The target was low molecular weight phosphotyrosine protein phosphatase 2 (primo-2) of Drosophila melanogaster.

Target sequence: MGKRSQKSSVLMVCVGNLCRSPIAEAVMRDLVARAGLQGEWHVESAGIEDWHSGHQPDERALNVLARHNIEYNGKARVLAPEDFLEFDYIFAMDLSNLAALRRMAPKGTTAKLLILGNFGLKPDERIIEDPYYDIGEASFEEIYRQCSIACRNFLKQARLKQIM

Starting nanobody, numbered sequentially along the chain: EVQLVESGGGLVQPGGSLTLSCAASGSTFSIWALAWYRQAPGKKRELVAGITYGGKTRYMDSVKGRFTISRDNAKNSVYLQMNSLRAEDTAVYYCAAHTWSEPSGRTDYWGQGTLVTVSS

Backbone model:
């Protein structure tokens, strides 16, 4: 058994695990905590590429989370084959991330590979864009907004057993 | 520290071409990505194109198919080939180095800029 027997598990994935997926992880964990569901949900994040393993997130991501009263202490890690067997849900931020997840998924993968933004966001907002080259924090604040809507919608749907 | 020196800007007619060059020097071992940004009068500085150490590229939509970014890692240099230039491409173009180091994390360095004017 590679999965946690008593918790639903979510892995947030972007390329480097520095900008988008730490925000998504932190938002989801905060929502779980506010709903009193810490005993029922496990949340992590990971990167498709190992370039930044061990690094703290982009300071802009940490600053946006801090402005929303969310502390984040995670470090970047690379996605491992075991994650596809151990997590119930693996969320891509964009279509390139999803394509990479599908290529990396080993035979026997049990995780659902999904686009995070498909949960509750309007069609033109469903891609959570890579902010790496953006100047300033505006795009990180937008990512926070997108993640907040998507994680809230996902959690509601998961609790009603509406996710396929 | 990283120092960046741009060259290749100038005046060009619509439909013309220019090549921008940027040489990085100093503590270049920590450069993760090199990029070109531009700033037109009264507008915010925006990404034009970026390239990672491994060669992965990104372009703003309005330049895709017309501009090509490339890098020479041995020379710590980045190039922007600009073809089919339009009046709206007129801007100061800035070279940027996005670096990562322990314990500081991400640090960005900027060149002084080179002016590109596209005019009849």
């Amino acid at each position: 058994m590679g999965k946690r027997s008593q918790k639903s598990s979510v892995l947030m994935v972007c390329v480097g695990n520095l900008c988008r997926s730490p925000i998504a992880e932190a938002v989801m964990r905060d929502l779980v905590a506010r709903a009193g569901l810490q005993g029922e949900w496990h949340v992590e994040s990971a990167g498709i590429e190992d370039w930044h393993s061990g690094h703290q997130p982009d300071e802009r991501a940490l600053n946006v989370l801090a402005r929303h009263n969310i502390e984040y202490n995670g470090k970047a890690r690379v996605l491992a084959p075991e994650d596809f067997l151990e997590f119930d849900y693996i969320f891509a931020m964009d279509l390139s991330n999803l394509a990479a997840l599908r290529r990396m998924a080993p035979k026997g993968t049990t995780a659902k590979l999904l686009i995070l933004g498909n949960f509750g966001l309007k069609p033109d907002e469903r891609i959570i864009e890579d902010p790496y080259y953006d100047i300033g924090e505006a795009s990180f604040e937008e990512i926070y907004r997108q993640c907040s809507i998507a994680c809230r919608n996902f959690l509601k749907q998961a609790r009603l057993k509406q996710i396929m | 520290e990283v120092q960046l020196v741009e060259s290749g800007g100038g005046l060009v007619q619509p439909g013309g071409s220019l090549t921008l060059s940027c040489a990085a020097s100093g503590s270049t071992f920590s450069i993760w990505a090199l990029a070109w940004y531009r700033q037109a009068p009264g507008k915010k500085r925006e990404l034009v194109a970026g390239i990672t150490y491994g060669g992965k590229t990104r372009y703003m939509d309005s330049v895709k198919g017309r501009f090509t970014i490339s890098r020479d890692n041995a020379k710590n240099s980045v190039y922007l080939q600009m073809n089919s230039l339009r009046a709206e491409d007129t801007a100061v173009y800035y070279c940027a180095a996005h670096t990562w180091s322990e314990p500081s994390g991400r640090t960005d360095y900027w060149g002084q800029g080179t002016l590109v004017t596209v005019s009849s």

All structures and outcomes were computed, so each verdict reflects a predicted interface and not a measurement.

## Ala33Trp and Trp100His

In the starting binder, Ala33 of CDR1 rested against target Tyr133, and Trp100 of CDR3 against target Leu18 and His55. When Ala33Trp and Trp100His were introduced, what we saw was far looser predicted binding. The mutant could not be placed reliably on the target. An indole in place of a methyl group may have crowded Tyr133, but the smaller ring at position 100 could also have contributed.

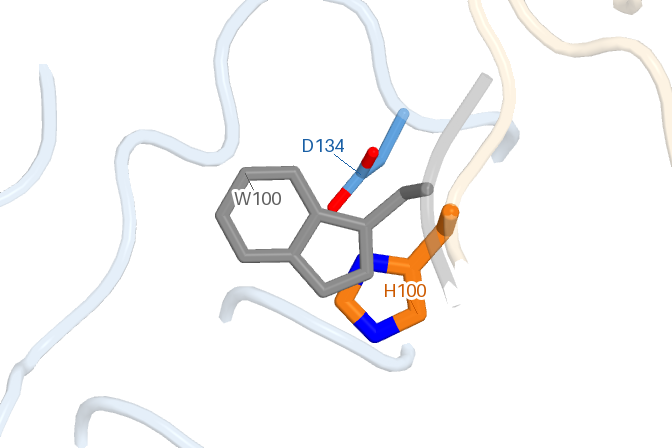
Trp100His near target Asp134, with the old binder laid onto the new pose (old side chain gray, new orange, target residues blue). These views use one predicted model apiece and draw its polar contacts as dashes; the text follows the consensus of the predictions, so the two can differ.

## Trp32Tyr and Arg106Val

Binder Trp32 lay against target Trp51 and Tyr132. Binder Arg106, though close to the like charge of target Arg60, formed a salt bridge with target Asp58 and held Tyr132 by packing and a hydrogen bond to its backbone. What Trp32Tyr and Arg106Val did was reduce predicted binding sharply. No dependable pose emerged. Valine can make neither of arginine's polar contacts, a plausible cause that this double mutant did not isolate.

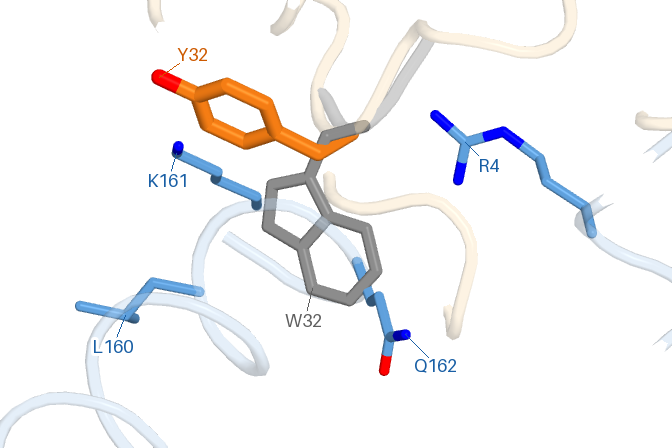
Trp32Tyr, with the old binder laid onto the new pose, near target Arg4, Leu160, Lys161 and Gln162.

## Trp32Tyr, Ala33Ser and Lys56Arg

Binder Trp32 and Ala33 together touched target Trp51, Tyr132 and Tyr133, while Lys56 of CDR2 had no steady partner. With Trp32Tyr, Ala33Ser and Lys56Arg, the verdict for predicted binding was improvement, and this mutant became the parent sequence.

Tyr32 kept the contacts with target Trp51 and Tyr132, added His52 and hydrogen-bonded to Glu49. Ser33 touched both target tyrosines and hydrogen-bonded to Tyr132, while Arg56 formed a salt bridge with Glu49. Giving that carboxylate a hydroxyl donor and a positive partner probably helped, although no single mutation could be credited.

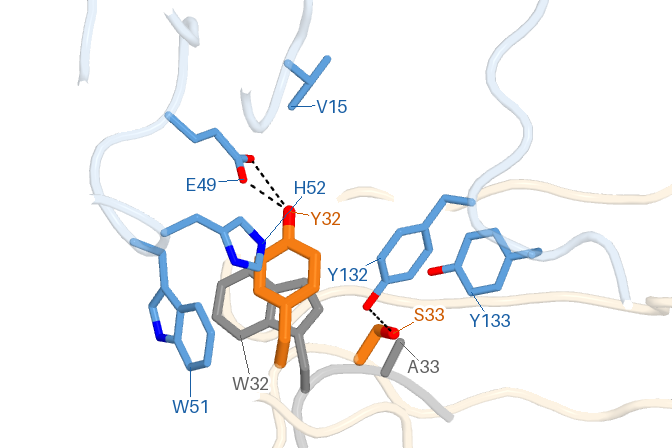
Trp32Tyr and Ala33Ser among target Glu49, Trp51, His52, Tyr132 and Tyr133.

## Arg58Lys

Arg58 of CDR2 leaned on target Tyr133 and held target Asp130 by a salt bridge and a hydrogen bond to its backbone. On introducing Arg58Lys, we saw steady predicted binding, and the parent sequence was kept. Lysine preserved all but the salt bridge. Elsewhere, the backbone of binder Ile51 lost its hydrogen bond to Tyr133, and contacts formed with target Trp51 and Gln56, so gains may have offset losses.

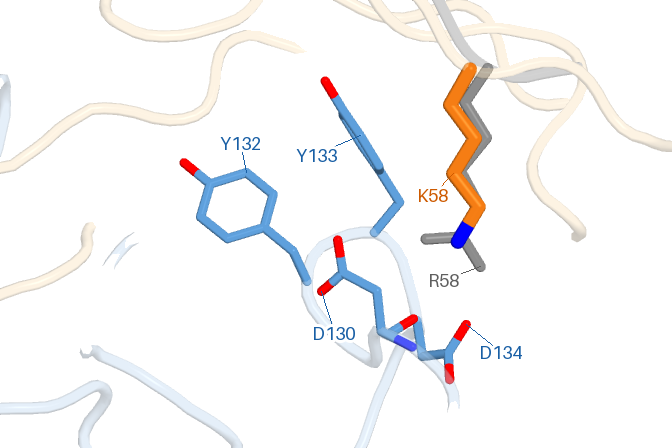
Arg58Lys beside target Asp130, Tyr132, Tyr133 and Asp134.

## Phe29Val and Ser104His

Phe29 of CDR1 made no lasting contact, and Ser104 of CDR3 only grazed target Gln56 and Glu59. What Phe29Val and Ser104His did, essentially, was leave modelled binding as it was, and neither was adopted. Val29 made no contact either, and His104 merely brushed Gln56, suggesting that both positions were peripheral. Binder Ser30 gained contact with target Trp51, while binder Arg58 lost its salt bridge.

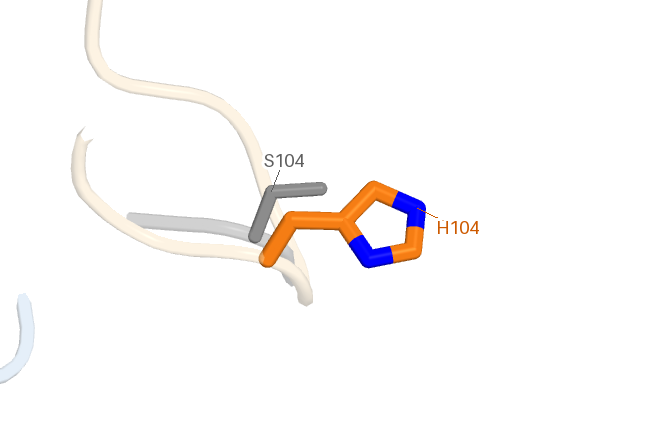
Ser104His, with no target residue near enough to be drawn.

## Ser33Ala and Arg58Lys

Binder Ser33 hydrogen-bonded to target Tyr132 and touched Tyr133, while binder Arg58 engaged target Asp130 and Tyr133. For Ser33Ala with Arg58Lys, the computed verdict was improved binding, and both entered the parent sequence.

Ala33 touched only Tyr133, and Lys58 again lacked the salt bridge. Binder Arg56 gained contact with target Val15, and binder Trp100 parted from target His52. Because Arg58Lys alone had been neutral, the return to alanine probably supplied the gain, at least alongside Lys58. A methyl group may have suited this aromatic surface better than a hydroxyl, which must shed water to be buried.

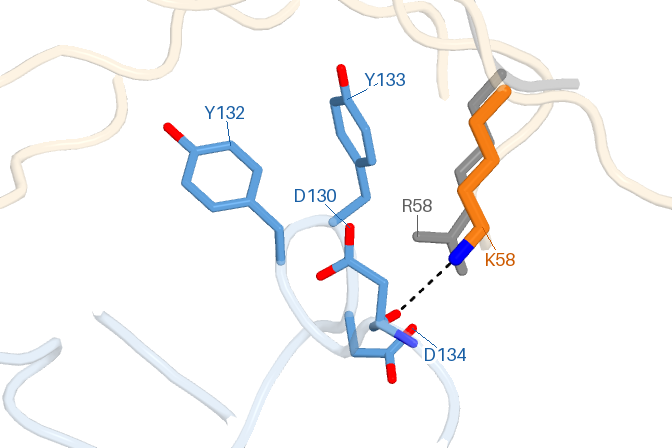
Arg58Lys with target Asp130, Tyr132, Tyr133 and Asp134.

## Phe29Val, Lys58Arg and Ser101Thr

Binder Phe29 now skimmed target Trp51, binder Lys58 met target Tyr133 and the Asp130 backbone, and Ser101 of CDR3 had no stable partner. When Phe29Val, Lys58Arg and Ser101Thr were introduced, predicted binding held steady, and the parent sequence stood. Val29 and Thr101 made no steady contacts. Arg58 restored the salt bridge with Asp130, again suggesting that this ion pair added little.

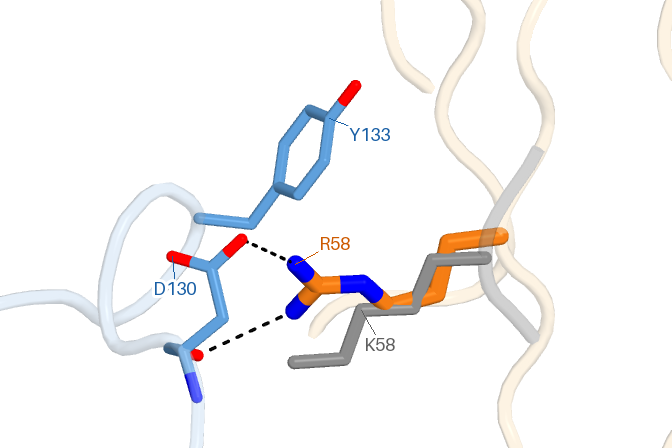
Lys58Arg beside target Asp130 and Tyr133.

## Ala33Tyr, Gly50Val and Arg56Tyr

Binder Ala33 sat against target Tyr133, which Gly50 of CDR2 just reached, and binder Arg56 engaged target Val15 and Glu49. What Ala33Tyr, Gly50Val and Arg56Tyr did was greatly reduce predicted binding. The mutant's placement was too uncertain to assign contacts. Added bulk around Tyr133 was a likely cause, echoing the mutant with Trp33, but so was losing the positive charge facing Glu49.

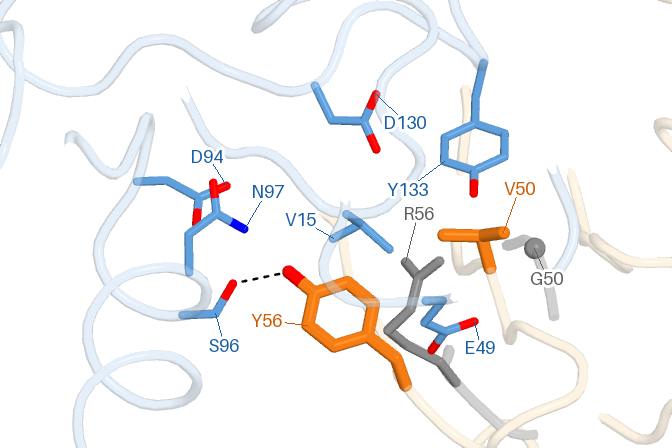
Arg56Tyr and Gly50Val amid target residues including Val15, Glu49, Asp130 and Tyr133.

## Phe29Val, Ser30Arg, Gly54Ser and Met60Ala

Phe29 and Ser30 of CDR1 lightly touched target Trp51, whereas Gly54 of CDR2 and framework Met60 had no steady contacts. With Phe29Val, Ser30Arg, Gly54Ser and Met60Ala, the verdict for predicted binding was slight improvement, and all four were carried forward.

Arg30 settled against Trp51 and Ser54 just reached target Glu49, while Val29 and Ala60 stayed out of contact. Arginine's long, cationic side chain suits an indole ring and may explain the gain, though it was not tested alone.

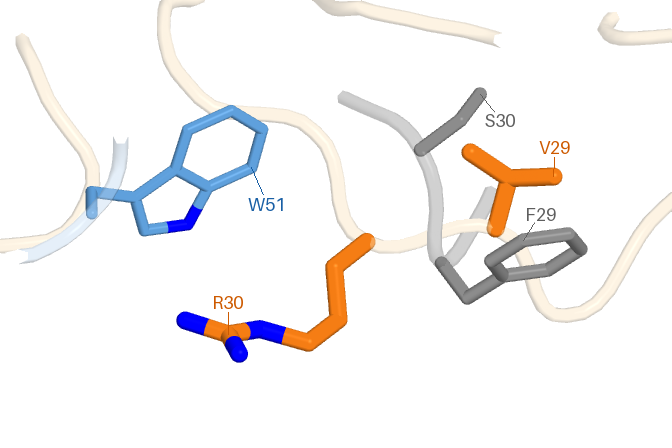
Ser30Arg and Phe29Val with target Trp51.

## Tyr32Asn

Binder Tyr32 hydrogen-bonded to target Glu49 and nestled among target Trp51, His52 and Tyr132. On introducing Tyr32Asn, we saw looser predicted binding, so tyrosine stayed. Asn32 kept Trp51 and His52 but lost Glu49 and Tyr132. Binder Arg30 traded its packing against Trp51 for a hydrogen bond to that residue's backbone, and binder Ser54 bonded to Glu49. Asparagine was apparently too short to replace a ring that both filled the space and delivered a hydroxyl to the carboxylate.

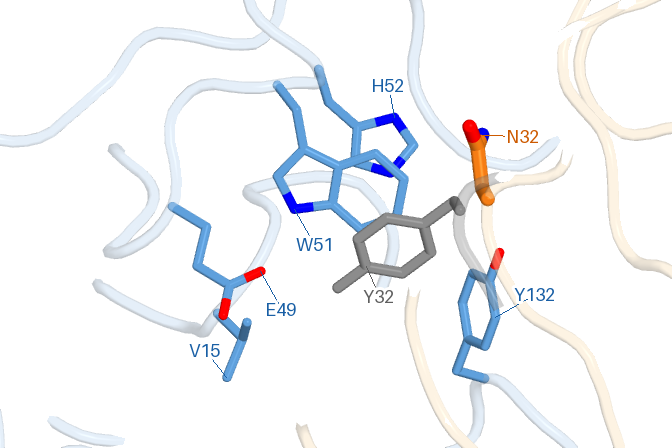
Tyr32Asn among target Val15, Glu49, Trp51, His52 and Tyr132.

## Ile31Phe and Ala60Met

Ile31 of CDR1 grazed target Trp51, and framework Ala60 had no target partner. The effect of Ile31Phe and Ala60Met was to reduce computed binding, and both were dropped. Phe31 still only grazed Trp51, Met60 made no contact, and binder Trp100 gained a hydrogen bond to target His55. These contacts did not explain the loss.

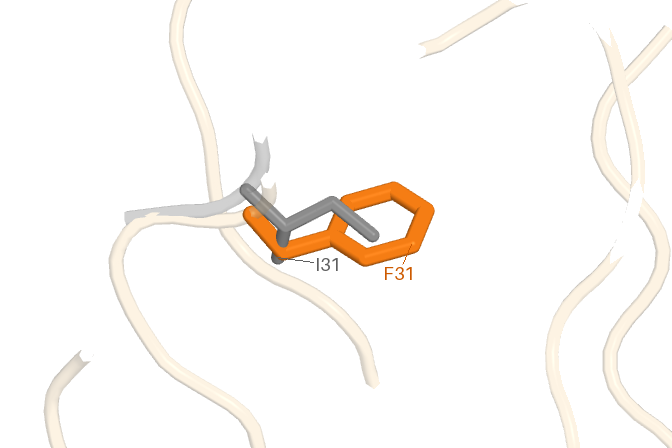
Ile31Phe, with no target residue close enough to be shown.

## Thr52Ser and Ser54Gly

In CDR2, Thr52 made glancing contact with target Tyr133, as did Ser54 with target Glu49. For Thr52Ser with Ser54Gly, the verdict on predicted binding was impairment, and the parent sequence was retained. Ser52 brushed both target residues and Gly54 neither, while binder Arg56 and Trp100 gained hydrogen bonds to target Ser96 and His52, respectively. The smaller residues may have loosened the loop, but the contacts gave no clear cause.

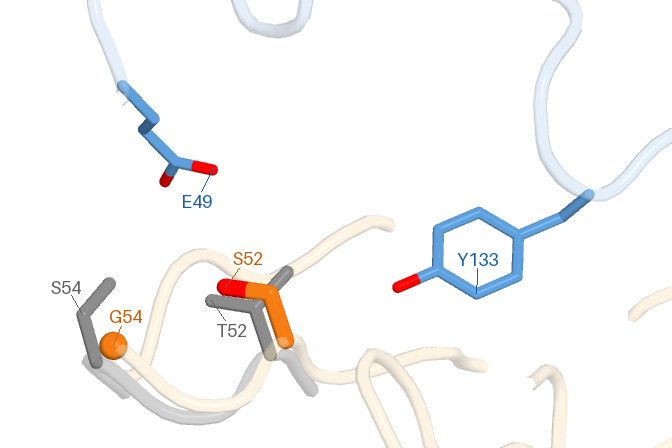
Thr52Ser and Ser54Gly near target Glu49 and Tyr133.

## Ile51Tyr

Ile51 of CDR2 hydrogen-bonded through its backbone to target Tyr133. When Ile51Tyr was introduced, we saw much looser predicted binding, and isoleucine was kept. The backbone bond survived, but binder Arg30 lost target Trp51, and binder Tyr32 lost its bond to target Glu49 and its packing with Tyr132, gaining target His55 instead. The larger side chain probably acted indirectly, shifting how CDR1 met the target.

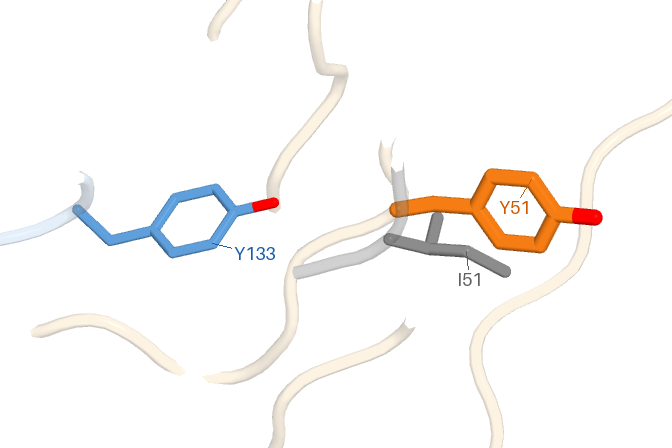
Ile51Tyr beside target Tyr133.

## Ser104His

Binder Ser104 made only marginal contact with target Gln56. What Ser104His did was leave predicted binding about as it was, and it was not adopted. His104 touched Gln56 just as lightly, consistent with a position at the rim of the interface.

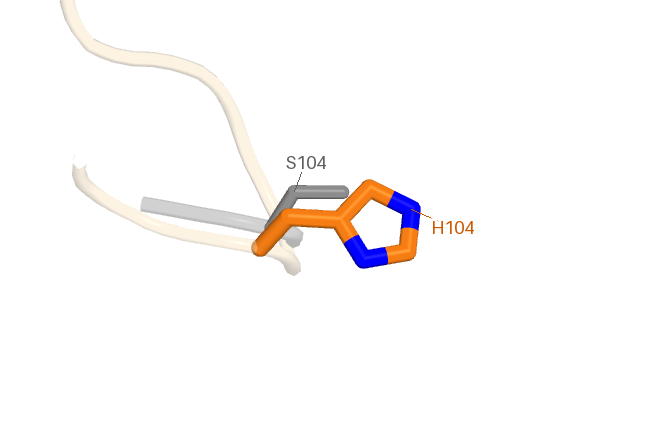
Ser104His, with no target residue within drawing distance.

## What the predictions favored

The best design carried Phe29Val, Ser30Arg, Trp32Tyr, Gly54Ser, Lys56Arg, Arg58Lys and Met60Ala. It had a confidently modelled interface and was predicted to bind far better than the starting nanobody.

Its sequence: EVQLVESGGGLVQPGGSLTLSCAASGSTVRIYALAWYRQAPGKKRELVAGITYSGRTKYADSVKGRFTISRDNAKNSVYLQMNSLRAEDTAVYYCAAHTWSEPSGRTDYWGQGTLVTVSS

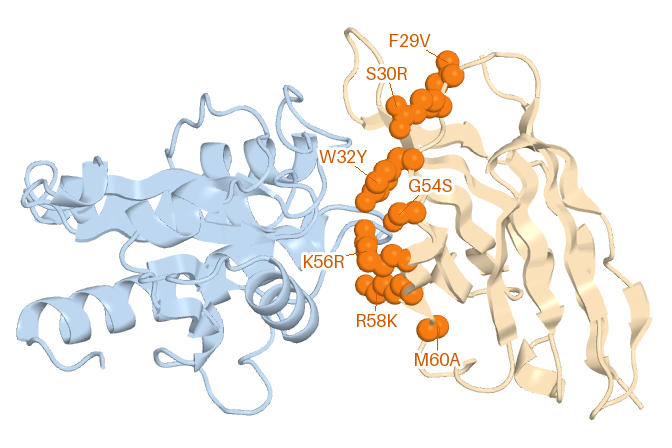
The whole final complex, with the target pale blue, the binder pale orange and side chains that differ from the start as orange spheres.

The predictions favored a binder that enclosed the target loop bearing Tyr132, Tyr133 and Ile135. Binder Ala33, Ala35, Tyr37, Leu47, Lys58, His98 and the Ile51 backbone surrounded Tyr133, while framework Tyr37, Arg45 and Trp110 covered Ile135. Binder Arg106 linked target Tyr132 and Asp58, and binder Trp100 lay against target His55.

The preferred binder side chains were a small, nonpolar alanine at 33, a tyrosine at 32 to combine aromatic packing with a bond to target Glu49, and an arginine at 56 to pair with the same carboxylate. Either lysine or arginine served at 58, and arginine at 30 may have added a little against target Trp51.

The clearest changes to avoid were asparagine at 32 and tyrosine at 51, each tested alone. Large aromatics at 33, valine at 50, smaller residues at 52 and 54, the Phe31 and Met60 pair, and loss of Arg56, Trp100 or Arg106 were also disfavored, though only in mutants carrying more than one change.